Mutating a minibinder against a MOSC domain-containing protein

The starting design is a 69-residue minibinder that lays its first helix across a MOSC domain-containing protein from Pseudomonadota, with a strand adding contacts alongside. All structures and binding changes here are computed predictions, not measurements.

Target: MSEIGKVVSVHIGTRDDMSKQSHSEVKVDHDGFEGDNHQGHTRTAYEGDKDPEGTVRRNERQWSGVSFEELVEVTQSLGISSPLLAEDLGANLCISGIEQFSALPGGTRLKFSSGAILCIAEFNPPCMDMGEKLSGMYKKADGGAFEARDFVLAAKRRRGVVGVVDVPGTISEGDEVVVERLWVPDF

Starting design: SEKKRREKRILRMLAEILKKVKEENKGEGNWIELGDIIFYIPESNFDKVIEILEKENDIEKVVEILKKL

Near the start of the binder's helix, Arg5 reaches target Ser22, His23 and Glu173, and Arg9 forms a salt bridge with target Glu87. Further along, Ile10, Met13 and Leu14 cover a greasy target surface that includes Phe68, Leu71, Val72, Pro83 and Leu85. On the binder's strand, Trp31 meets target Ala141 and Glu33 hydrogen bonds to target Ser81. Each variant is compared with the parent sequence, the best design up to that point.

The first mutation, Ile17Ser, replaces a side chain resting against Thr75 in a target helix. Predicted affinity decreases. The serine hydrogen bonds to target Gln76, but exposed hydrogen bonds compete with water and probably do not repay the lost nonpolar contact.

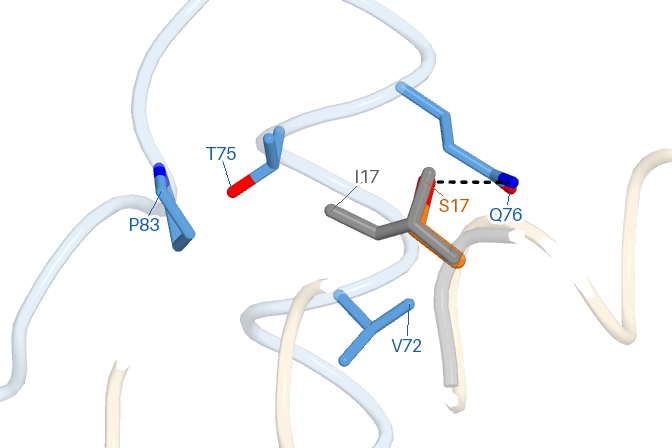
Ile17Ser near target Thr75 and Gln76, with the old side chain gray, the new one orange and target residues blue. These views use one predicted model apiece and draw its polar contacts as dashes; some don't hold up in repeat predictions, and the text doesn't count them.

Leu14Ile alters a residue lying on Pro83 in a target loop. Predicted affinity is essentially unchanged. Isoleucine keeps that contact, as suits a similar hydrophobe, while binder Met13 gains target Leu84 and Glu33 loses its backbone hydrogen bond to target Ser81.

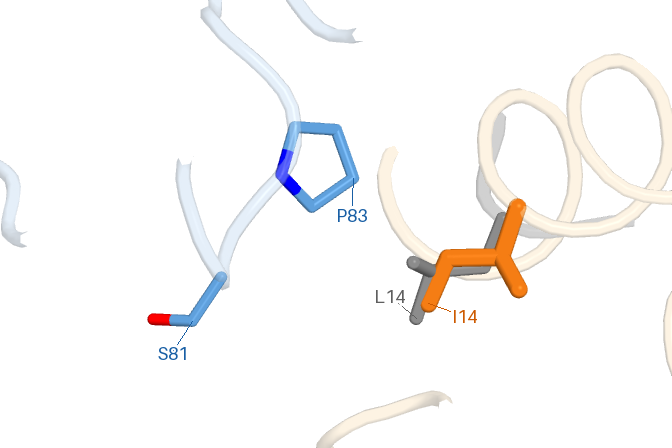
Leu14Ile beside target Ser81 and Pro83.

Arg6Asp and Ile32His come together. Arg6 leans on target Leu85, while Ile32, on the strand, only grazes target Ser81. Predicted affinity decreases sharply, and the binder can no longer be placed reliably. Aspartate may be repelled by nearby target Glu87 and Asp88, or histidine may disturb the binder's fold, but there are no dependable contacts to judge by.

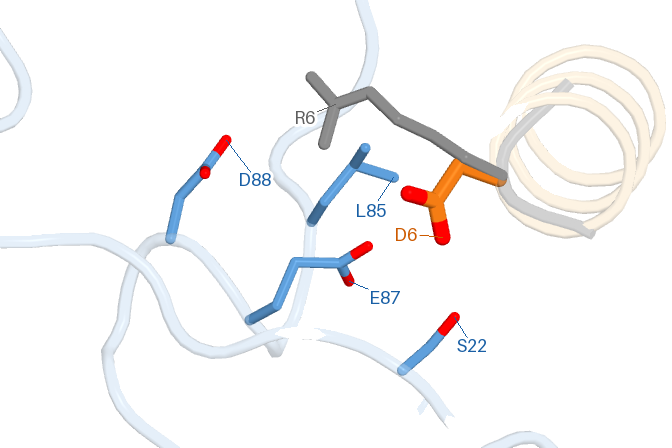
Arg6Asp, overlaid on the earlier design's pose, with target Leu85, Glu87 and Asp88.

The next variant combines Glu2Asp with Met13Asn. Glu2 hydrogen bonds to the backbone of target Ser22, and Met13 spans target Phe68, Leu71, Val72 and Pro83. The result is a decrease in predicted affinity. Asp2 keeps its bond and adds contacts with target Gln21 and Ser22, whereas Asn13 retains only Phe68 and Pro83. A polar amide on this greasy patch is the likelier cost, though the pairing leaves that open.

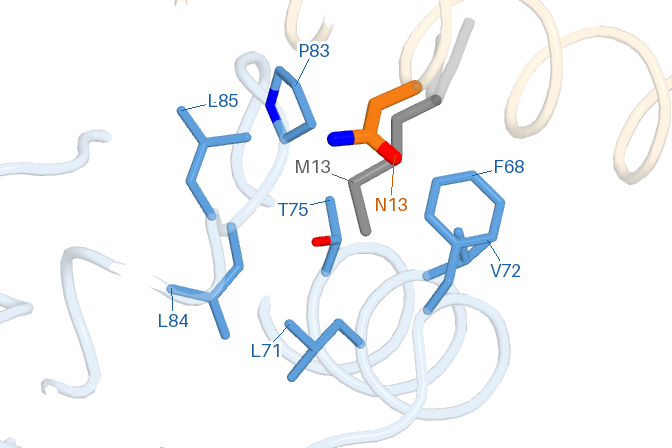
Met13Asn among target Phe68, Leu71, Val72 and Pro83.

Met13Gln with Leu14Phe changes the methionine on that patch and the leucine on target Pro83. Predicted affinity decreases. Phe14 spreads over target Ser81, Ser82 and Pro83, while Gln13 gives up Leu71 and Val72 and hydrogen bonds to the backbone of target Leu84. Again, partly burying an amide may cost more than its bond returns.

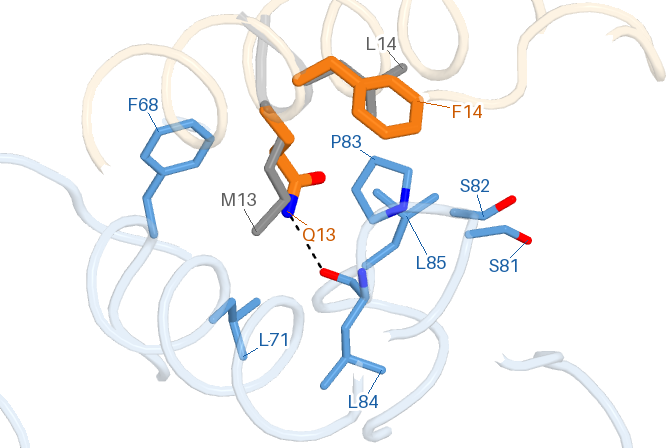
Met13Gln and Leu14Phe with target Phe68, Ser81, Pro83 and Leu84.

Glu2His replaces the glutamate bonded to the backbone of target Ser22. Predicted affinity holds steady. Histidine preserves the bond and adds contacts with target Gln21 and Ser22, suggesting that neither the negative charge nor these additions matter much.

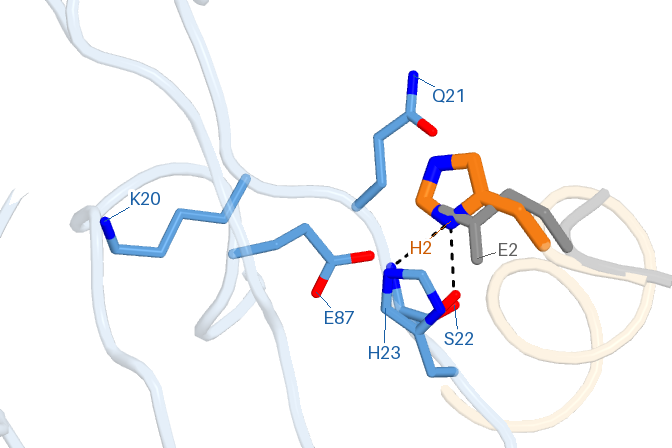
Glu2His beside target Gln21 and Ser22.

Glu2Lys and Arg5Tyr change both residues that bond to the target's Ser22 backbone, with Arg5 also touching target His23 and Glu173. Here predicted affinity decreases. Both bonds disappear, although binder Arg9 picks one up with Ser22. Lys2 merely touches Ser22, and Tyr5 keeps only Glu173. Removing a positive charge beside that glutamate is a plausible cause, but it is not isolated.

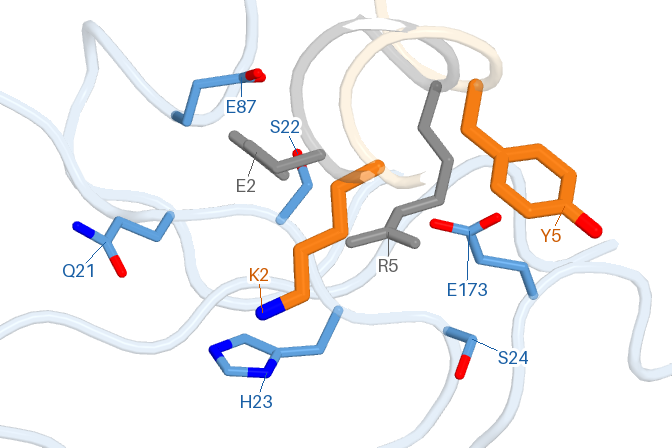
Arg5Tyr and Glu2Lys near target Ser22, His23 and Glu173.

Ile10Phe and Leu14Gly alter neighbors over target Pro83, of which Ile10 also touches target Leu85. This variant shows a decrease in predicted affinity. Phe10 trades Leu85 for target Ser82, and Gly14 hardly reaches the proline. Glycine removes nonpolar cover and tends to destabilize helices, which new contacts from binder Ile17 to Pro83 and Glu33 to Ser82 apparently cannot offset.

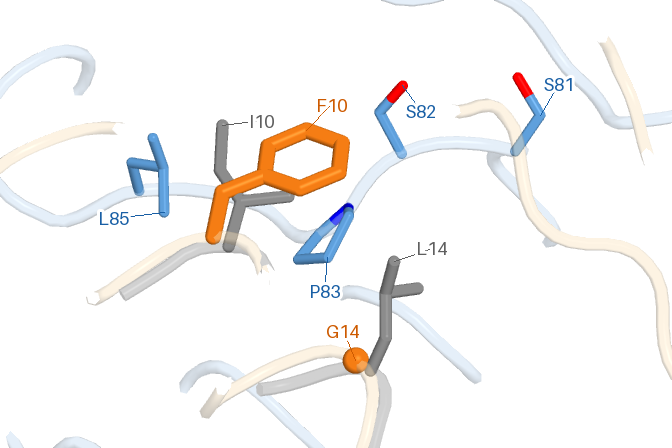
Ile10Phe and Leu14Gly over target Ser82, Pro83 and Leu85.

Leu14Phe is next paired with Lys20Leu. Leu14 sits on target Pro83, and Lys20 lies along target Val72 and Gln76. Predicted affinity increases, and this becomes the parent sequence. Phe14 covers target Ser81 through Pro83, Leu20 touches Val72, and binder Arg5 gains target Ser24. An aromatic ring suits a proline and leucine suits a valine, so either mutation could be responsible. Phe14 made the same contacts alongside Gln13, which points to the glutamine as that variant's liability.

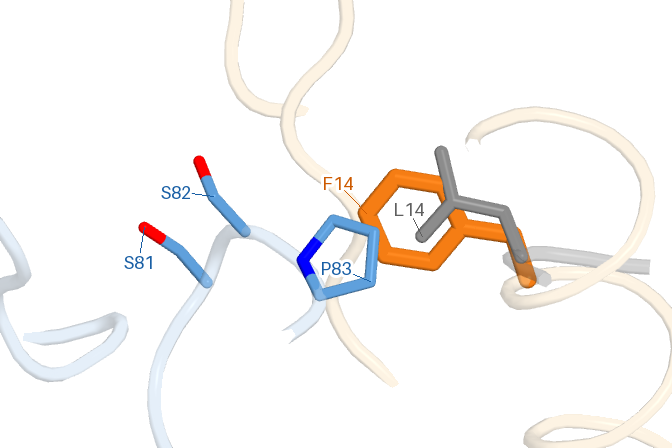
Leu14Phe against target Ser81, Ser82 and Pro83.

On this parent, Arg5Glu and Phe14Tyr change the ring on that loop and an arginine that now forms a salt bridge with target Glu173. There is a large decrease in predicted affinity. Glu5 puts like charges together, and Tyr14 bonds to the backbone of target Ser81 but loses Ser82. The binder's strand also loses its Trp31 contact and Glu33 backbone bond. Repulsion and a displaced strand may both contribute, despite new salt bridges from binder Arg6 and Lys8 to target Asp88 and Glu173, respectively.

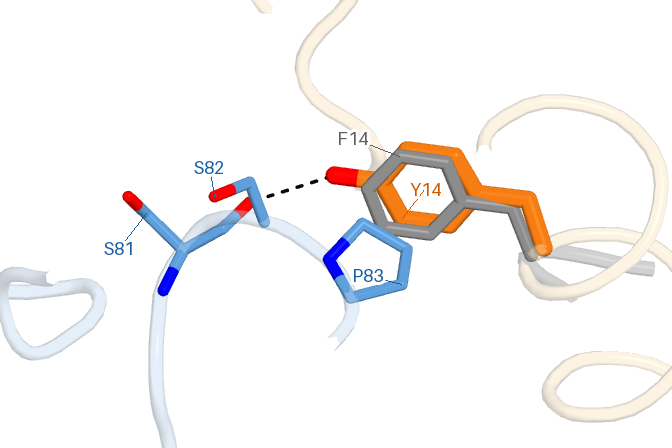
Phe14Tyr with target Ser81, Ser82 and Pro83.

Glu2Ala trims the side chain that touches and bonds to target Ser22. Predicted affinity stays about level. Alanine has no such bond and scarcely meets the serine, so this peripheral interaction seems dispensable.

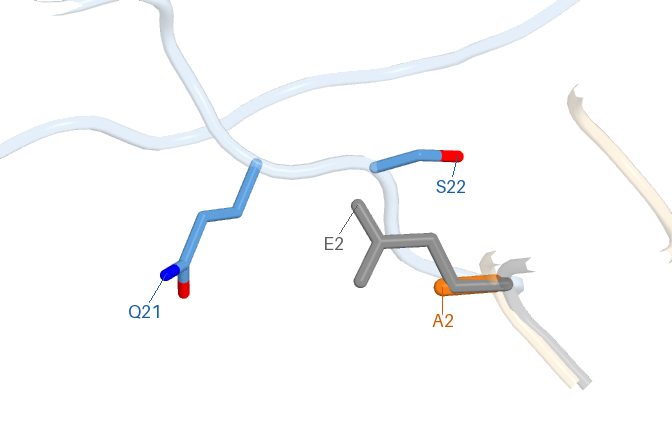
Glu2Ala near target Gln21 and Ser22.

Ile17Leu revisits the isoleucine against target Thr75. Predicted affinity increases, and the mutation is carried forward in the parent sequence. Leucine contacts target Val72 and Gln76 instead, and binder Glu24 gains a hydrogen bond to Gln76. Unlike serine, leucine keeps the position hydrophobic, and its more distant branch point probably fits the target helix better than isoleucine's.

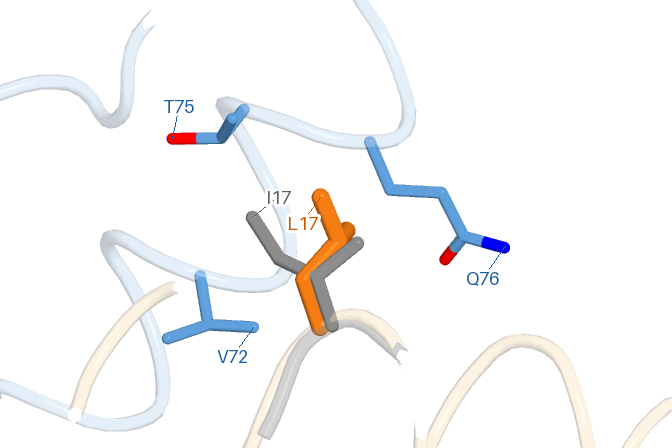
Ile17Leu beside target Val72, Thr75 and Gln76.

Lys8Arg changes a helix residue with no persistent target contact. Predicted affinity shows no real change. Arginine finds no lasting partner either, and it preserves the charge.

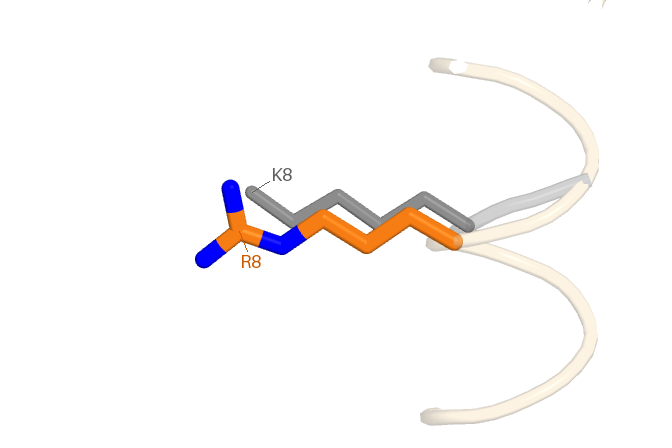
Lys8Arg, with no target residue close enough to be drawn.

Met13Ala shortens the side chain spanning target Phe68, Leu71, Val72 and Pro83. Predicted affinity remains about the same. Alanine touches only Phe68 and Pro83, the same residues that asparagine and glutamine rested against. Lost reach is therefore a weak explanation for those earlier decreases. Polarity fits better, although those variants had a different parent and each carried another mutation.

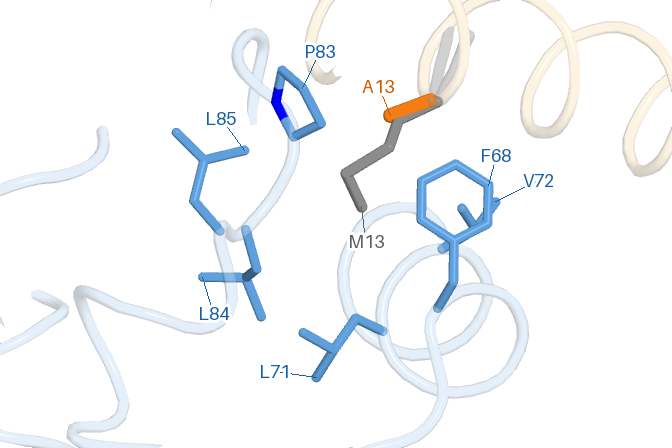
Met13Ala facing target Phe68, Leu71, Val72 and Pro83.

Glu2Met and Phe14Gln replace the glutamate at target Ser22 and the ring over target Ser81 through Pro83. Predicted affinity decreases steeply. Met2 touches target Ser22 and His23, while Gln14, like tyrosine, bonds to the Ser81 backbone and keeps Pro83 but loses Ser82. Since position 2 tolerates histidine and alanine, exchanging the nonpolar ring for an amide is the likelier cause.

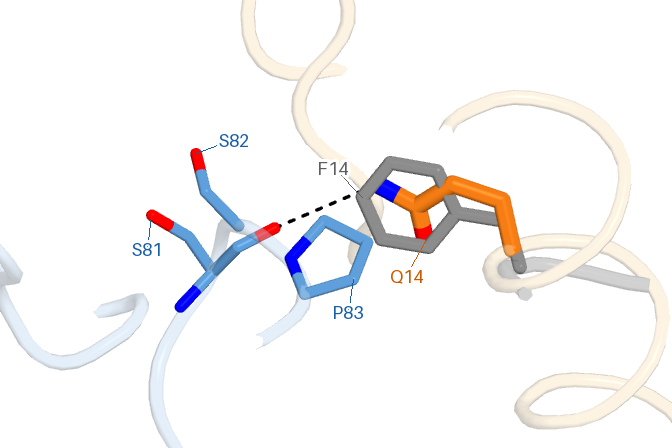
Phe14Gln beside target Ser81, Ser82 and Pro83.

Arg6His and Arg9Met replace the arginine on target Leu85 and the one that touches target Val8 and Ser9 while pairing with Glu87. The decrease in predicted affinity is large. His6 makes only marginal contact, and Met9 rests on target Val8 and Phe68 without the salt bridge. Losing positive charge near target Glu87 and Asp88 is a likely reason, though the mutations cannot be separated.

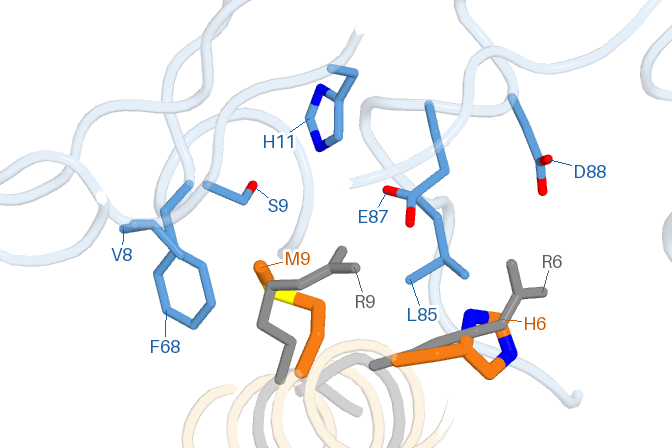
Arg9Met and Arg6His with target Val8, Phe68, Leu85 and Glu87.

The best design overall carries Leu14Phe, Ile17Leu and Lys20Leu. Its predicted affinity is far higher than at the start, and its interface is modelled with confidence, with Leu20 now lying against target Glu73 and Gln76.

Final design: SEKKRREKRILRMFAELLKLVKEENKGEGNWIELGDIIFYIPESNFDKVIEILEKENDIEKVVEILKKL

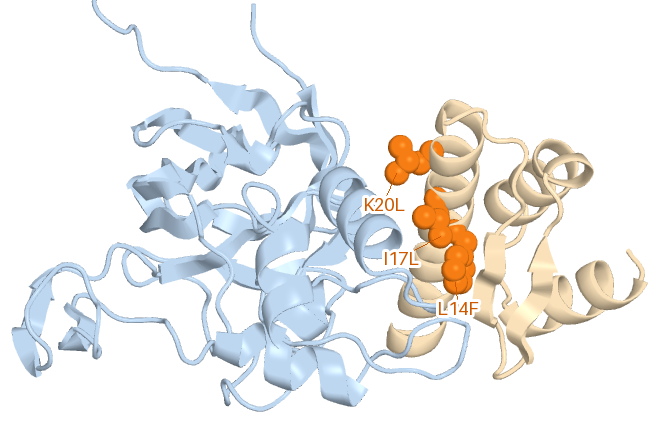
The whole final complex, with the target pale blue, the binder pale orange and side chains that differ from the start as orange spheres.

For this target, the predictions favor a helix that is positively charged near its start and nonpolar further along. Binder arginines at 5, 6 and 9 suit the region around target Glu173, Glu87 and Asp88, though none was changed alone. Binder positions 10 and 14 want nonpolar cover for target Pro83, with isoleucine and phenylalanine respectively in the best design, while the strand's Glu33 holds target Ser81. Against the target helix bearing Val72 and Gln76, leucine is favored at 17 and, less certainly, at 20. Position 13 accepts methionine or alanine, position 2 is permissive, and position 8 takes lysine or arginine. The predictions argue against acidic residues at 5 and 6, glycine at 14, and polar groups at 13, 14 or 17, even when they make a new hydrogen bond.